# Nanobody Recognition of a Glutaredoxin Family Protein

The target was a glutaredoxin family protein from sulfur-oxidizing symbionts.

Target sequence: MVRLEFYYREGCHLCESMWHELGDYRSRNNLEFSCIDISRDESLETRYGDMVPVLAHGERVIGNYFLDPELLDAFLVNPD

Starting nanobody (VHH), numbered sequentially along the chain like the target: QVQLQESGGGLVQAGGSLRLSCAASGSVSGIYRMGWYRQAPGKQRELVAAISNNDFTVYANSVKGRFTISRDNAANTVYLQMNSLKPEDTAVYYCNVMIRRGGYRPYEYWGQGTQVTVSS

Structure prediction before any mutation:
């Protein structure tokens, strides 16, 4: 089970686009997403506010603004 | 508009090391990702390693633990340190750079390729 964090803000068009593009990944049995609204947490706003949407694995930012499927696929083959 | 200059390829014996470099010049503001691909005769081009502007790195399973990707942001240069080389690493290695321009999806640029040959 690989756990990914999706950091977003309500009303963010890039956030909606990335979440939509993650559609096929979201249906996978070995992959779990935690969707986190950064507007509810000042520390998350400080860390990610200028970067949303952010796709992360723990402390590592896999990508932001746009989904990079080739990079994500390569990570998922060997996530550590 | 973007030029990629690869260097560091060559002939090396199995177990040896090489360091590839790729310097990007021209309209290079906004580099989003830099990486290396390779293509062996009769095979499809495959991703070897990539490093993002967030310093996130990925490696092909076949090279993990032996190859290390790194970058010098001031020089717009990506490196691939290739250790413990095997004959199956023999391929043309291509530099790949993705550049984000404004709000558009990233543009992709390719180097001319550099030959790496690993003899037994």
């Amino acid at each position: 089970m690989v756990r990914l964090e999706f950091y977003y803000r309500e009303g963010c068009h890039l956030c909606e686009s990335m979440w939509h593009e993650l559609g096929d990944y979201r249906s996978r049995n070995n992959l779990e997403f935690s969707c986190i609204d950064i507007s509810r947490d000042e520390s998350l706003e400080t860390r990610y506010g200028d970067m949303v949407p952010v796709l992360a694995h723990g402390e590592r930012v896999i990508g932001n603004y746009f989904l990079d499927p080739e990079l994500l696929d390569a990570f998922l083959v060997n996530p550590d | 508009q973007v030029q990629l200059q690869e260097s560091g390829g060559g002939l090396v014996q199995a177990g040896g090391s090489l360091r590839l470099s790729c310097a990007a010049s021209g309209s290079v503001s906004g580099i989003y990702r830099m990486g290396w691909y390779r293509q062996a005769p009769g095979k499809q081009r495959e991703l070897v390693a990539a490093i993002s502007n967030n310093d996130f790195t990925v490696y092909a399973n076949s090279v993990k633990g032996r190859f290390t990707i790194s970058r010098d942001n001031a020089a717009n240069t990506v490196y691939l340190q290739m250790n413990s080389l095997k004959p199956e690493d023999t391929a043309v290695y291509y530099c790949n750079v993705m550049i984000r321009r404004g709000g558009y999806r990233p543009y992709e640029y390719w180097g001319q390729g550099t030959q790496v040959t690993v003899s037994s």

All structures and binding effects described here were predicted by computation, and none was measured in the laboratory.

## 1. Candidate p.Arg33Asn

The mutation p.Arg33Asn, in CDR1, was predicted to impair binding severely. In the starting design, which served as the parent, Arg33 formed salt bridges with the target's Asp68 and Glu70. Asparagine is shorter and uncharged, and the candidate could not be placed on the target with confidence. The acidic pair probably needed a positive partner with arginine's reach.

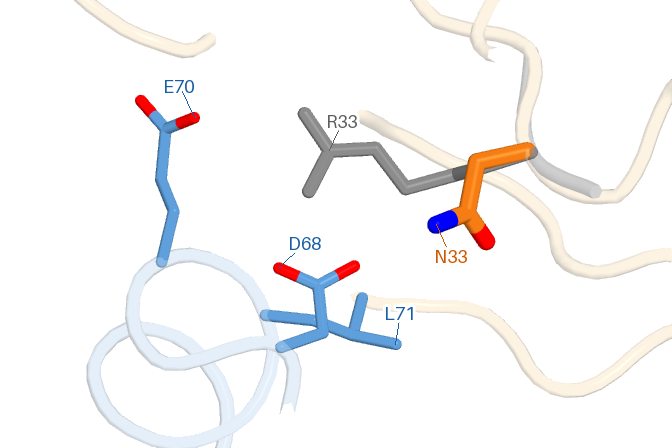
The p.Arg33Asn variant is laid onto the parent's pose near Asp68, Glu70 and Leu71, with the old side chain gray, the new one orange and target residues blue. Each close-up shows one of several predicted models, with close polar atoms joined by dashes; some don't hold up in repeat predictions, and the text doesn't count them.

## 2. Candidate p.Ser52Thr + p.Tyr104Gly

The combination p.Ser52Thr + p.Tyr104Gly ranked higher and became the parent. In CDR2, Ser52 had grazed the target's Leu71, while threonine, with its extra methyl group, lightly touched both Ile62 and Leu71. In CDR3, position 104 only brushed the target's Phe66, with or without its ring. The binder's framework residue Lys64 also gained a hydrogen bond to the backbone of target Asn78. Neither mutation could be credited separately.

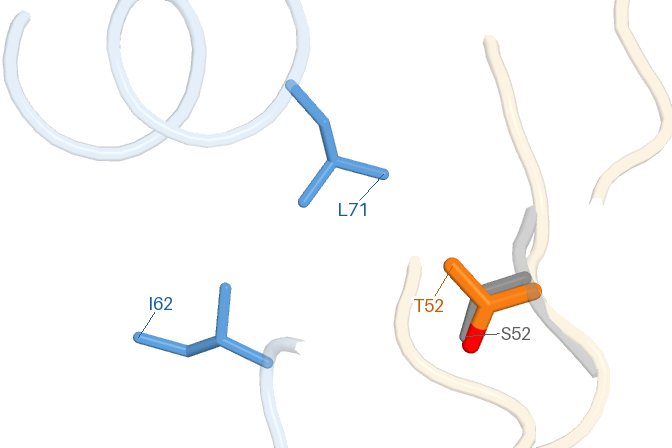
The p.Ser52Thr site is shown with target residues Ile62 and Leu71.

## 3. Candidate p.Phe56Tyr + p.Arg100Leu

With p.Phe56Tyr + p.Arg100Leu, the nanobody was predicted to bind much more weakly. Phe56 of CDR2 had rested against the target's Arg60, Val61, Ile62, Leu71 and Phe75. Tyrosine kept all but Leu71, and the binder's nearby Val58 lost touch with Phe75. In CDR3, Leu100 met the target's Tyr65 and Phe66 as arginine had, and the binder's Tyr32 gained a hydrogen bond to the Phe66 backbone. A hydroxyl may have suited the largely nonpolar site around position 56 poorly, although the two mutations' effects could not be separated.

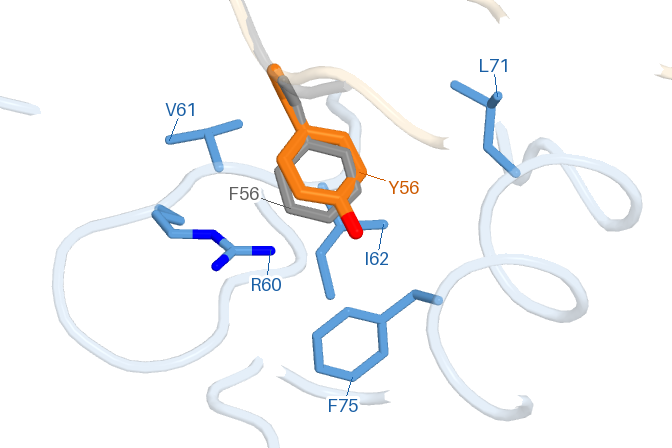
The p.Phe56Tyr site is shown with target residues Arg60, Val61, Ile62, Leu71 and Phe75.

## 4. Candidate p.Phe56Ile

On its own, p.Phe56Ile ranked far lower than the parent. The contacts of Phe56, which spanned a target strand and the adjacent helix, gave way to a complex with no reliable arrangement. Isoleucine is also hydrophobic, so the site apparently required more than a nonpolar side chain, most likely the size and flat face of the phenyl ring.

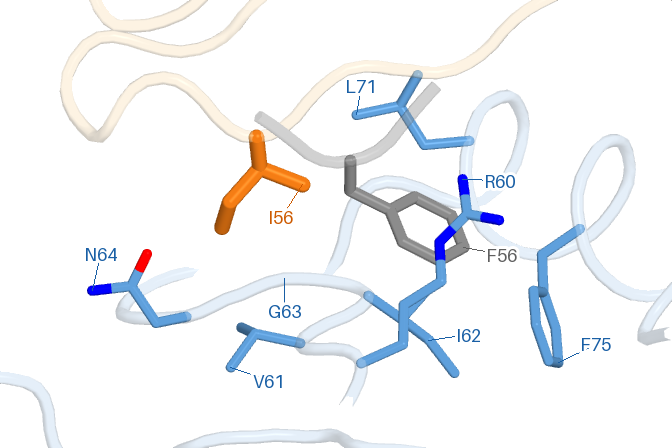
The p.Phe56Ile site is shown with target residues Arg60 to Asn64, Leu71 and Phe75.

## 5. Candidate p.Val58Met + p.Arg100Met

The pair p.Val58Met + p.Arg100Met was predicted to be very harmful. Like the valine it replaced in CDR2, Met58 lay against the target's helical residues Leu71, Ala74 and Phe75, and Met100 retained the contacts with Tyr65 and Phe66. These unchanged partners did not explain the decline. A longer side chain may have fitted the helix less well, but either mutation could have been responsible.

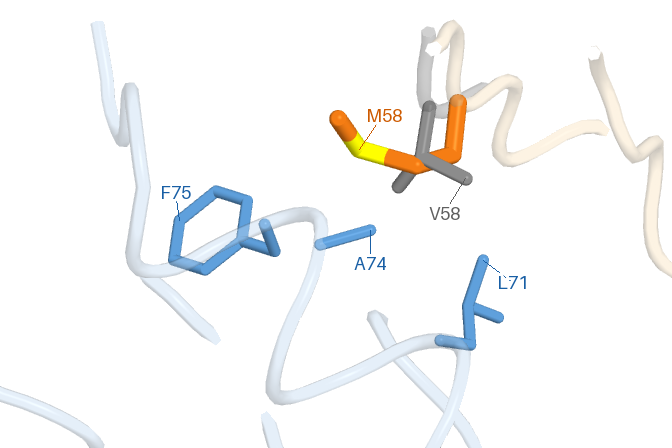
The p.Val58Met site is shown with target residues Leu71, Ala74 and Phe75.

## 6. Candidate p.Arg105His

The CDR3 mutation p.Arg105His was predicted to be harmless but no help, and the parent was retained. Arg105 had formed a salt bridge with the target's Glu21, leaned on Phe66 and hydrogen-bonded to the backbone of Leu67. Histidine made no lasting contact with the target, while the binder's Arg33 added packing against Asp68. Salt bridges evidently differed in value, and this one seemed dispensable.

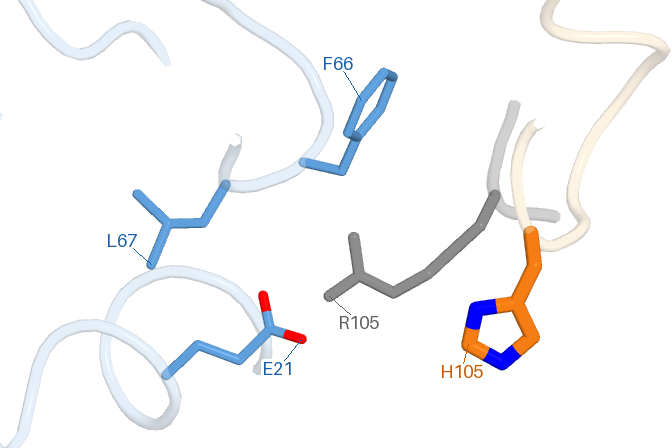
The p.Arg105His site is shown with target residues Glu21, Phe66 and Leu67.

## 7. Candidate p.Gly103Leu

Introducing p.Gly103Leu into CDR3 was predicted to improve binding, and this candidate became the parent. Glycine, which lacks a side chain, had only skimmed the target's Leu14 and Phe66. Leucine settled against Leu14, and the binder's Thr52 now made firm contact with Leu71. The gain plausibly came from covering nonpolar surface that glycine had left exposed.

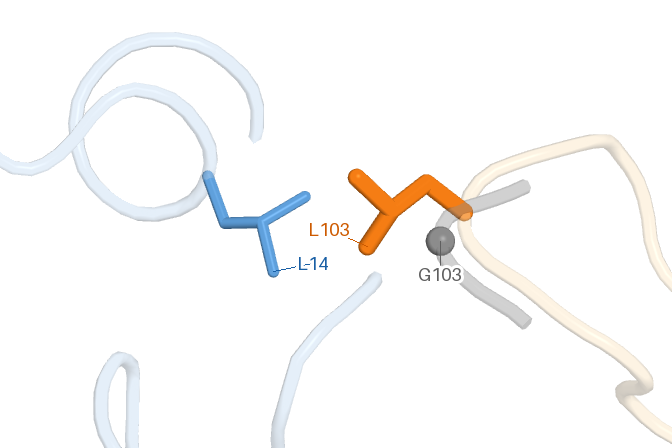
The p.Gly103Leu site is shown with target residue Leu14.

## 8. Candidate p.Asn54Gly

The candidate carrying p.Asn54Gly in CDR2 was predicted to bind far more weakly. Asn54 had packed against Val61 and hydrogen-bonded to Asn64, both in strand regions of the target. Glycine did neither, and the binder's Thr52 lost its packing with Leu71. A new hydrogen bond from the binder's Arg100 to the Asn64 backbone did not make up the difference. The short amide probably supplied both a close fit and a well-placed polar partner.

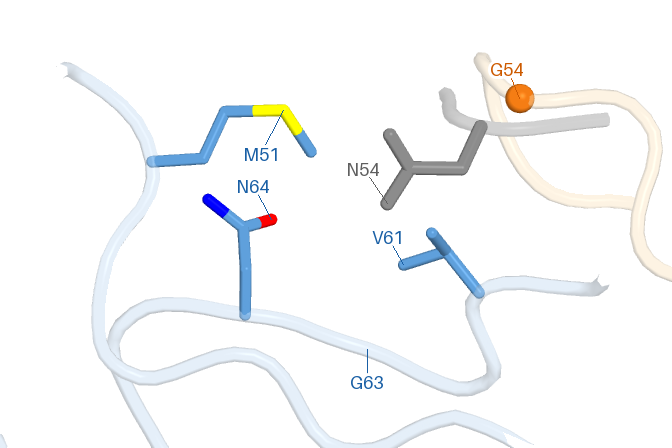
The p.Asn54Gly site is shown with target residues Met51, Val61, Gly63 and Asn64.

## 9. Candidate p.Phe56His

A large drop in predicted binding followed p.Phe56His. Phenylalanine had fitted among the target's Arg60, Val61, Ile62, Leu71 and Phe75, but with histidine the nanobody's position became uncertain. Histidine offers a flat ring, though a smaller and more polar one. Together with the isoleucine result, this suggested that the site needed ring shape and hydrophobicity at once.

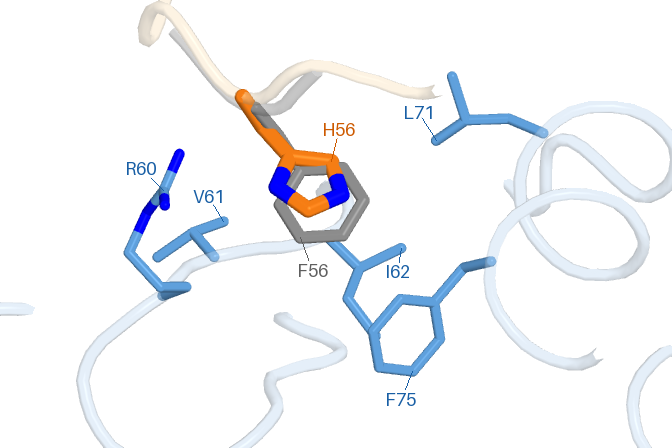
The p.Phe56His variant is laid onto the parent's pose near target residues Arg60, Val61, Ile62, Leu71 and Phe75.

## 10. Candidate p.Arg100Tyr

The mutation p.Arg100Tyr ranked about level with the parent and was not carried forward. In this parent, Arg100 lay against the target's Phe66, whereas tyrosine reached Tyr65 as well. Elsewhere in the binder, Tyr32 gained a hydrogen bond to the backbone of target Asn64, Arg33 met Leu71 and Leu47 met Glu70, while Thr52 lost its hold on Leu71. A positive charge thus appeared unnecessary at position 100, and the added contacts brought no net benefit.

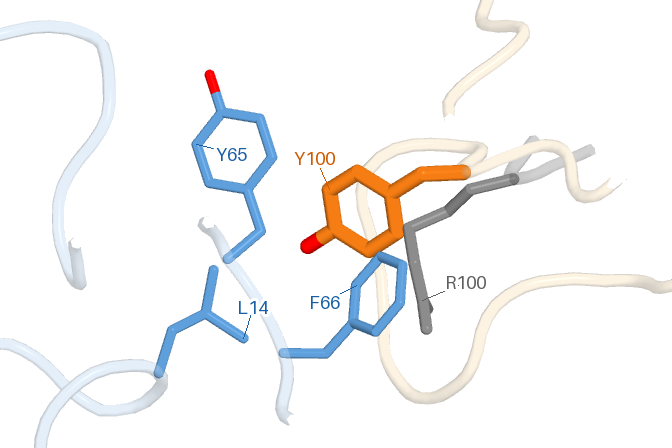
The p.Arg100Tyr site is shown with target residues Leu14, Tyr65 and Phe66.

## 11. Candidate p.Val58Ile + p.Arg100Lys

Together, p.Val58Ile + p.Arg100Lys were predicted to impair binding greatly. Ile58 kept valine's contacts with the target's Leu71, Ala74 and Phe75, and Lys100 touched Tyr65 in addition to Phe66. The binder's Thr52 lost its packing with Leu71, but that had also happened without penalty in candidate 10, so the contacts offered little explanation. As with methionine, a larger residue at position 58 may have crowded the helix, though the accompanying mutation again left the cause open.

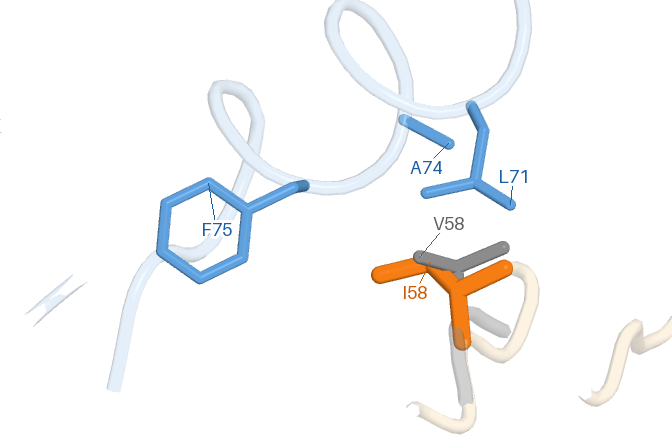
The p.Val58Ile site is shown with target residues Leu71, Ala74 and Phe75.

## 12. Candidate p.Arg33Thr

The p.Arg33Thr candidate ranked far below the parent. Arginine's salt bridges to the target's Asp68 and Glu70 were no longer possible, and no dependable model of the complex emerged. Threonine can donate a hydrogen bond, but its short, neutral side chain presumably could neither span the two carboxylates nor offset their charge.

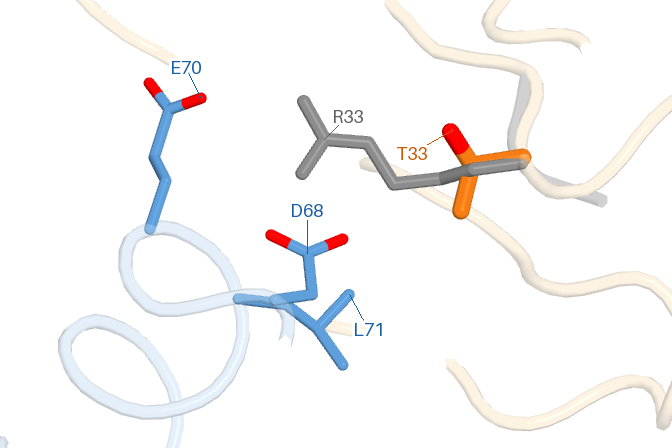
The p.Arg33Thr variant is laid onto the parent's pose near target residues Asp68, Glu70 and Leu71.

## 13. Candidate p.Arg33Asn

Tested now in a parent carrying Thr52, Leu103 and Gly104, p.Arg33Asn was again predicted to be very harmful. Without the arginine that paired with the target's Asp68 and Glu70, the binding mode was once more unresolved. The improvements in CDR2 and CDR3 had apparently not relieved the dependence on this charge pairing.

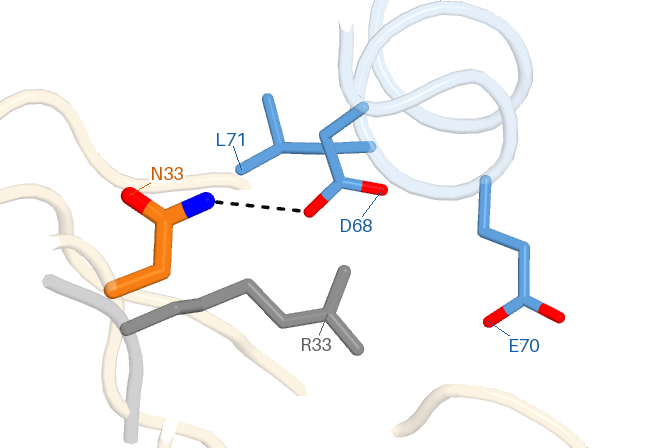
The p.Arg33Asn site is shown with target residues Asp68, Glu70 and Leu71.

## 14. Candidate p.Arg33His + p.Asn54Gln

The double mutant p.Arg33His + p.Asn54Gln was predicted to bind much more weakly. It altered both the salt-bridging partner of the target's Asp68 and Glu70 and the amide that engaged Val61 and Asn64, and it could not be positioned reliably. Histidine is mostly neutral at physiological pH, and glutamine carries its amide one carbon farther out than asparagine. Since other mutations at position 33 had been damaging alone, the result said little about glutamine.

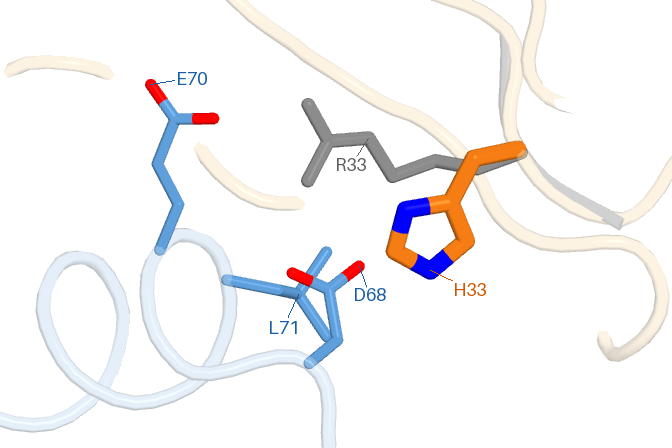
The p.Arg33His site of the variant is laid onto the parent's pose near target residues Asp68, Glu70 and Leu71.

## 15. Candidate p.Thr52Glu + p.Leu103Ile

Combining p.Thr52Glu + p.Leu103Ile gave a candidate that ranked much lower. In the parent, Thr52 lay against the target's Leu71 and Leu103 against Leu14, but the new contacts were unknown because the predicted complex was too uncertain. Glutamate would have brought a negative charge to a nonpolar spot near the target's acidic pair, while isoleucine branches closer to the backbone than leucine. Either change might have disturbed the fit.

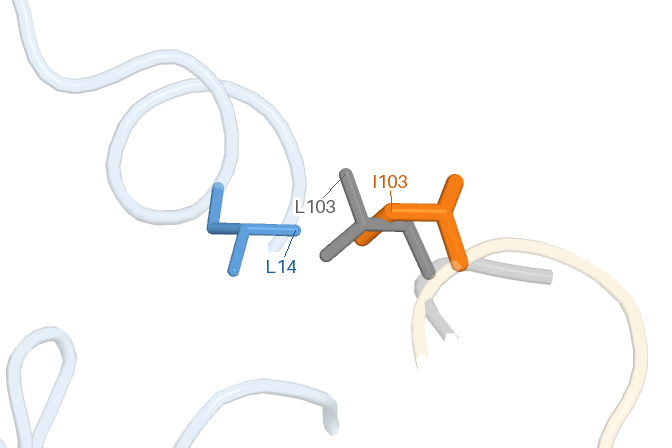
The p.Leu103Ile site of the variant is laid onto the parent's pose near target residue Leu14.

## 16. Candidate p.Phe56Trp + p.Arg100Phe

Binding was predicted to suffer heavily with p.Phe56Trp + p.Arg100Phe. Trp56 kept phenylalanine's target partners, and Phe100 stayed against Phe66. The binder's Tyr32 gained a hydrogen bond to the backbone of target Asn64 and Arg33 met Leu71, but Thr52 lost its packing with Leu71 and Val58 with Phe75. The bulky indole may have eased its CDR2 neighbors away from the helix. The tolerance of tyrosine at position 100 pointed toward tryptophan as the cause without proving it.

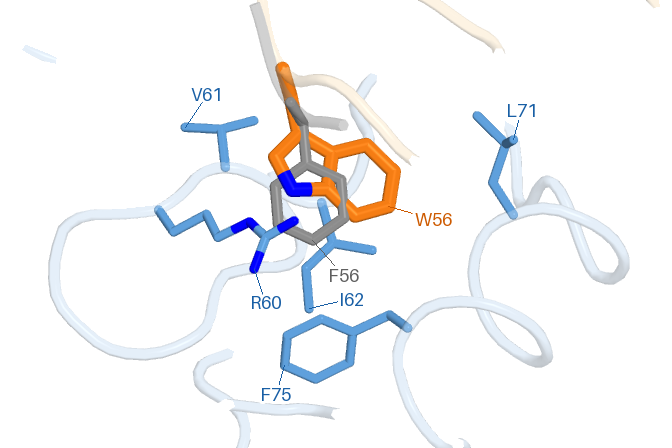
The p.Phe56Trp site is shown with target residues Arg60, Val61, Ile62, Leu71 and Phe75.

## 17. Candidate p.Thr57Ile

The CDR2 mutation p.Thr57Ile was predicted to leave binding essentially unchanged, so the parent stood. Threonine had only glanced against the target's Arg60, and isoleucine found no consistent partner. Although it lay between the closely packed Phe56 and Val58, this side chain probably pointed away from the interface, where extra hydrophobicity had nothing to cover.

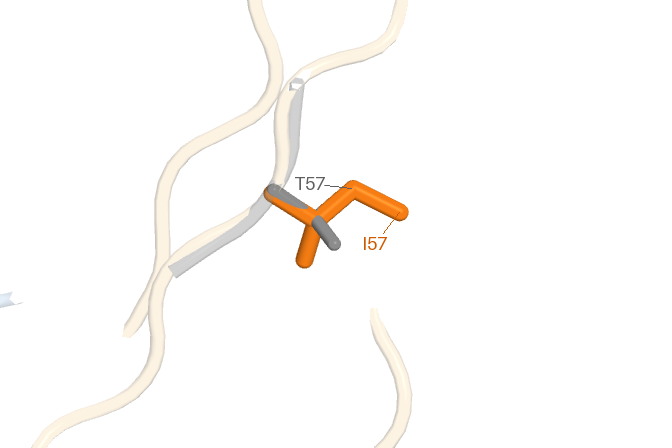
The p.Thr57Ile site is shown, with no target residue close enough to be drawn.

## 18. Candidate p.Val28Thr

In CDR1, p.Val28Thr was predicted to be helpful, and the candidate replaced the parent. Neither valine nor threonine made persistent contact with the target, and the only change at the interface was that the binder's Phe56 no longer packed against Leu71. The contacts therefore did not account for the gain. A polar group of similar size may have suited an exposed loop position better.

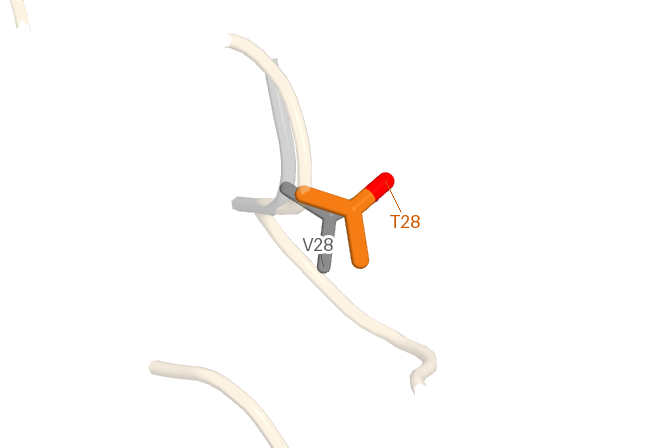
The p.Val28Thr site is shown, with no target residue near enough to appear.

## 19. Candidate p.Arg33His

As a single mutation, p.Arg33His ranked far lower than the parent. The salt bridges with the target's Asp68 and Glu70 gave way to a complex of uncertain geometry. Histidine alone could thus have accounted for the decline of candidate 14. Like asparagine and threonine, it seemed to lack the length and stable positive charge that this site needed.

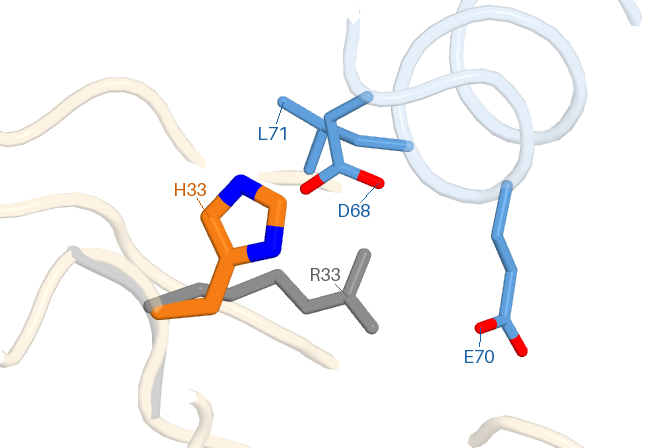
The p.Arg33His variant is laid onto the parent's pose near target residues Asp68, Glu70 and Leu71.

## The final design and the target's preferences

The best design was candidate 18, which carried p.Val28Thr + p.Ser52Thr + p.Gly103Leu + p.Tyr104Gly. It ranked far higher than the starting nanobody, and its interface was predicted with confidence.

Final sequence: QVQLQESGGGLVQAGGSLRLSCAASGSTSGIYRMGWYRQAPGKQRELVAAITNNDFTVYANSVKGRFTISRDNAANTVYLQMNSLKPEDTAVYYCNVMIRRGLGRPYEYWGQGTQVTVSS

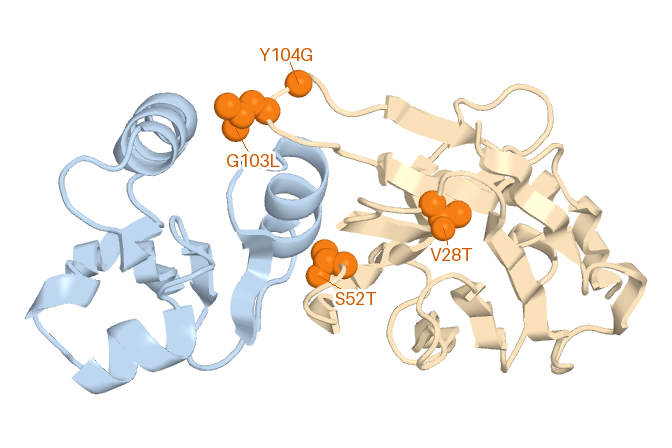
The whole final complex is shown with the target pale blue, the binder pale orange and the side chains that differ from the start as orange spheres.

The predictions favored a long, positively charged side chain at binder position 33, where arginine bridged the target's Asp68 and Glu70. In CDR2 they favored phenylalanine at 56, against the target's Arg60, Val61, Ile62 and Phe75, and asparagine at 54, against Val61 and Asn64. The compact Thr52 and Val58 covered the target helix around Leu71, although neither position was varied alone. The framework contributed hydrogen bonds that no mutation tested, from Tyr37 to the target's Glu70 and from Asn61 and Lys64 to the target's Asn78.

In CDR3, the predictions favored leucine over glycine at 103. It first met the target's Leu14 but lay against Phe66 in the final model, as did the binder's Arg100. Tyrosine at 100, histidine at 105 and isoleucine at 57 were tolerated without benefit, while threonine at 28 helped without touching the target.

The clearest changes to avoid were shorter, neutral residues at 33, isoleucine or histidine at 56, and glycine at 54. Larger residues at 56 or 58 and an acid at 52 were also suspect, though they appeared only in double mutants. Overall, the predictions favored preserving the charge pairing in CDR1 and the close fit of CDR2, while adding nonpolar contact from CDR3.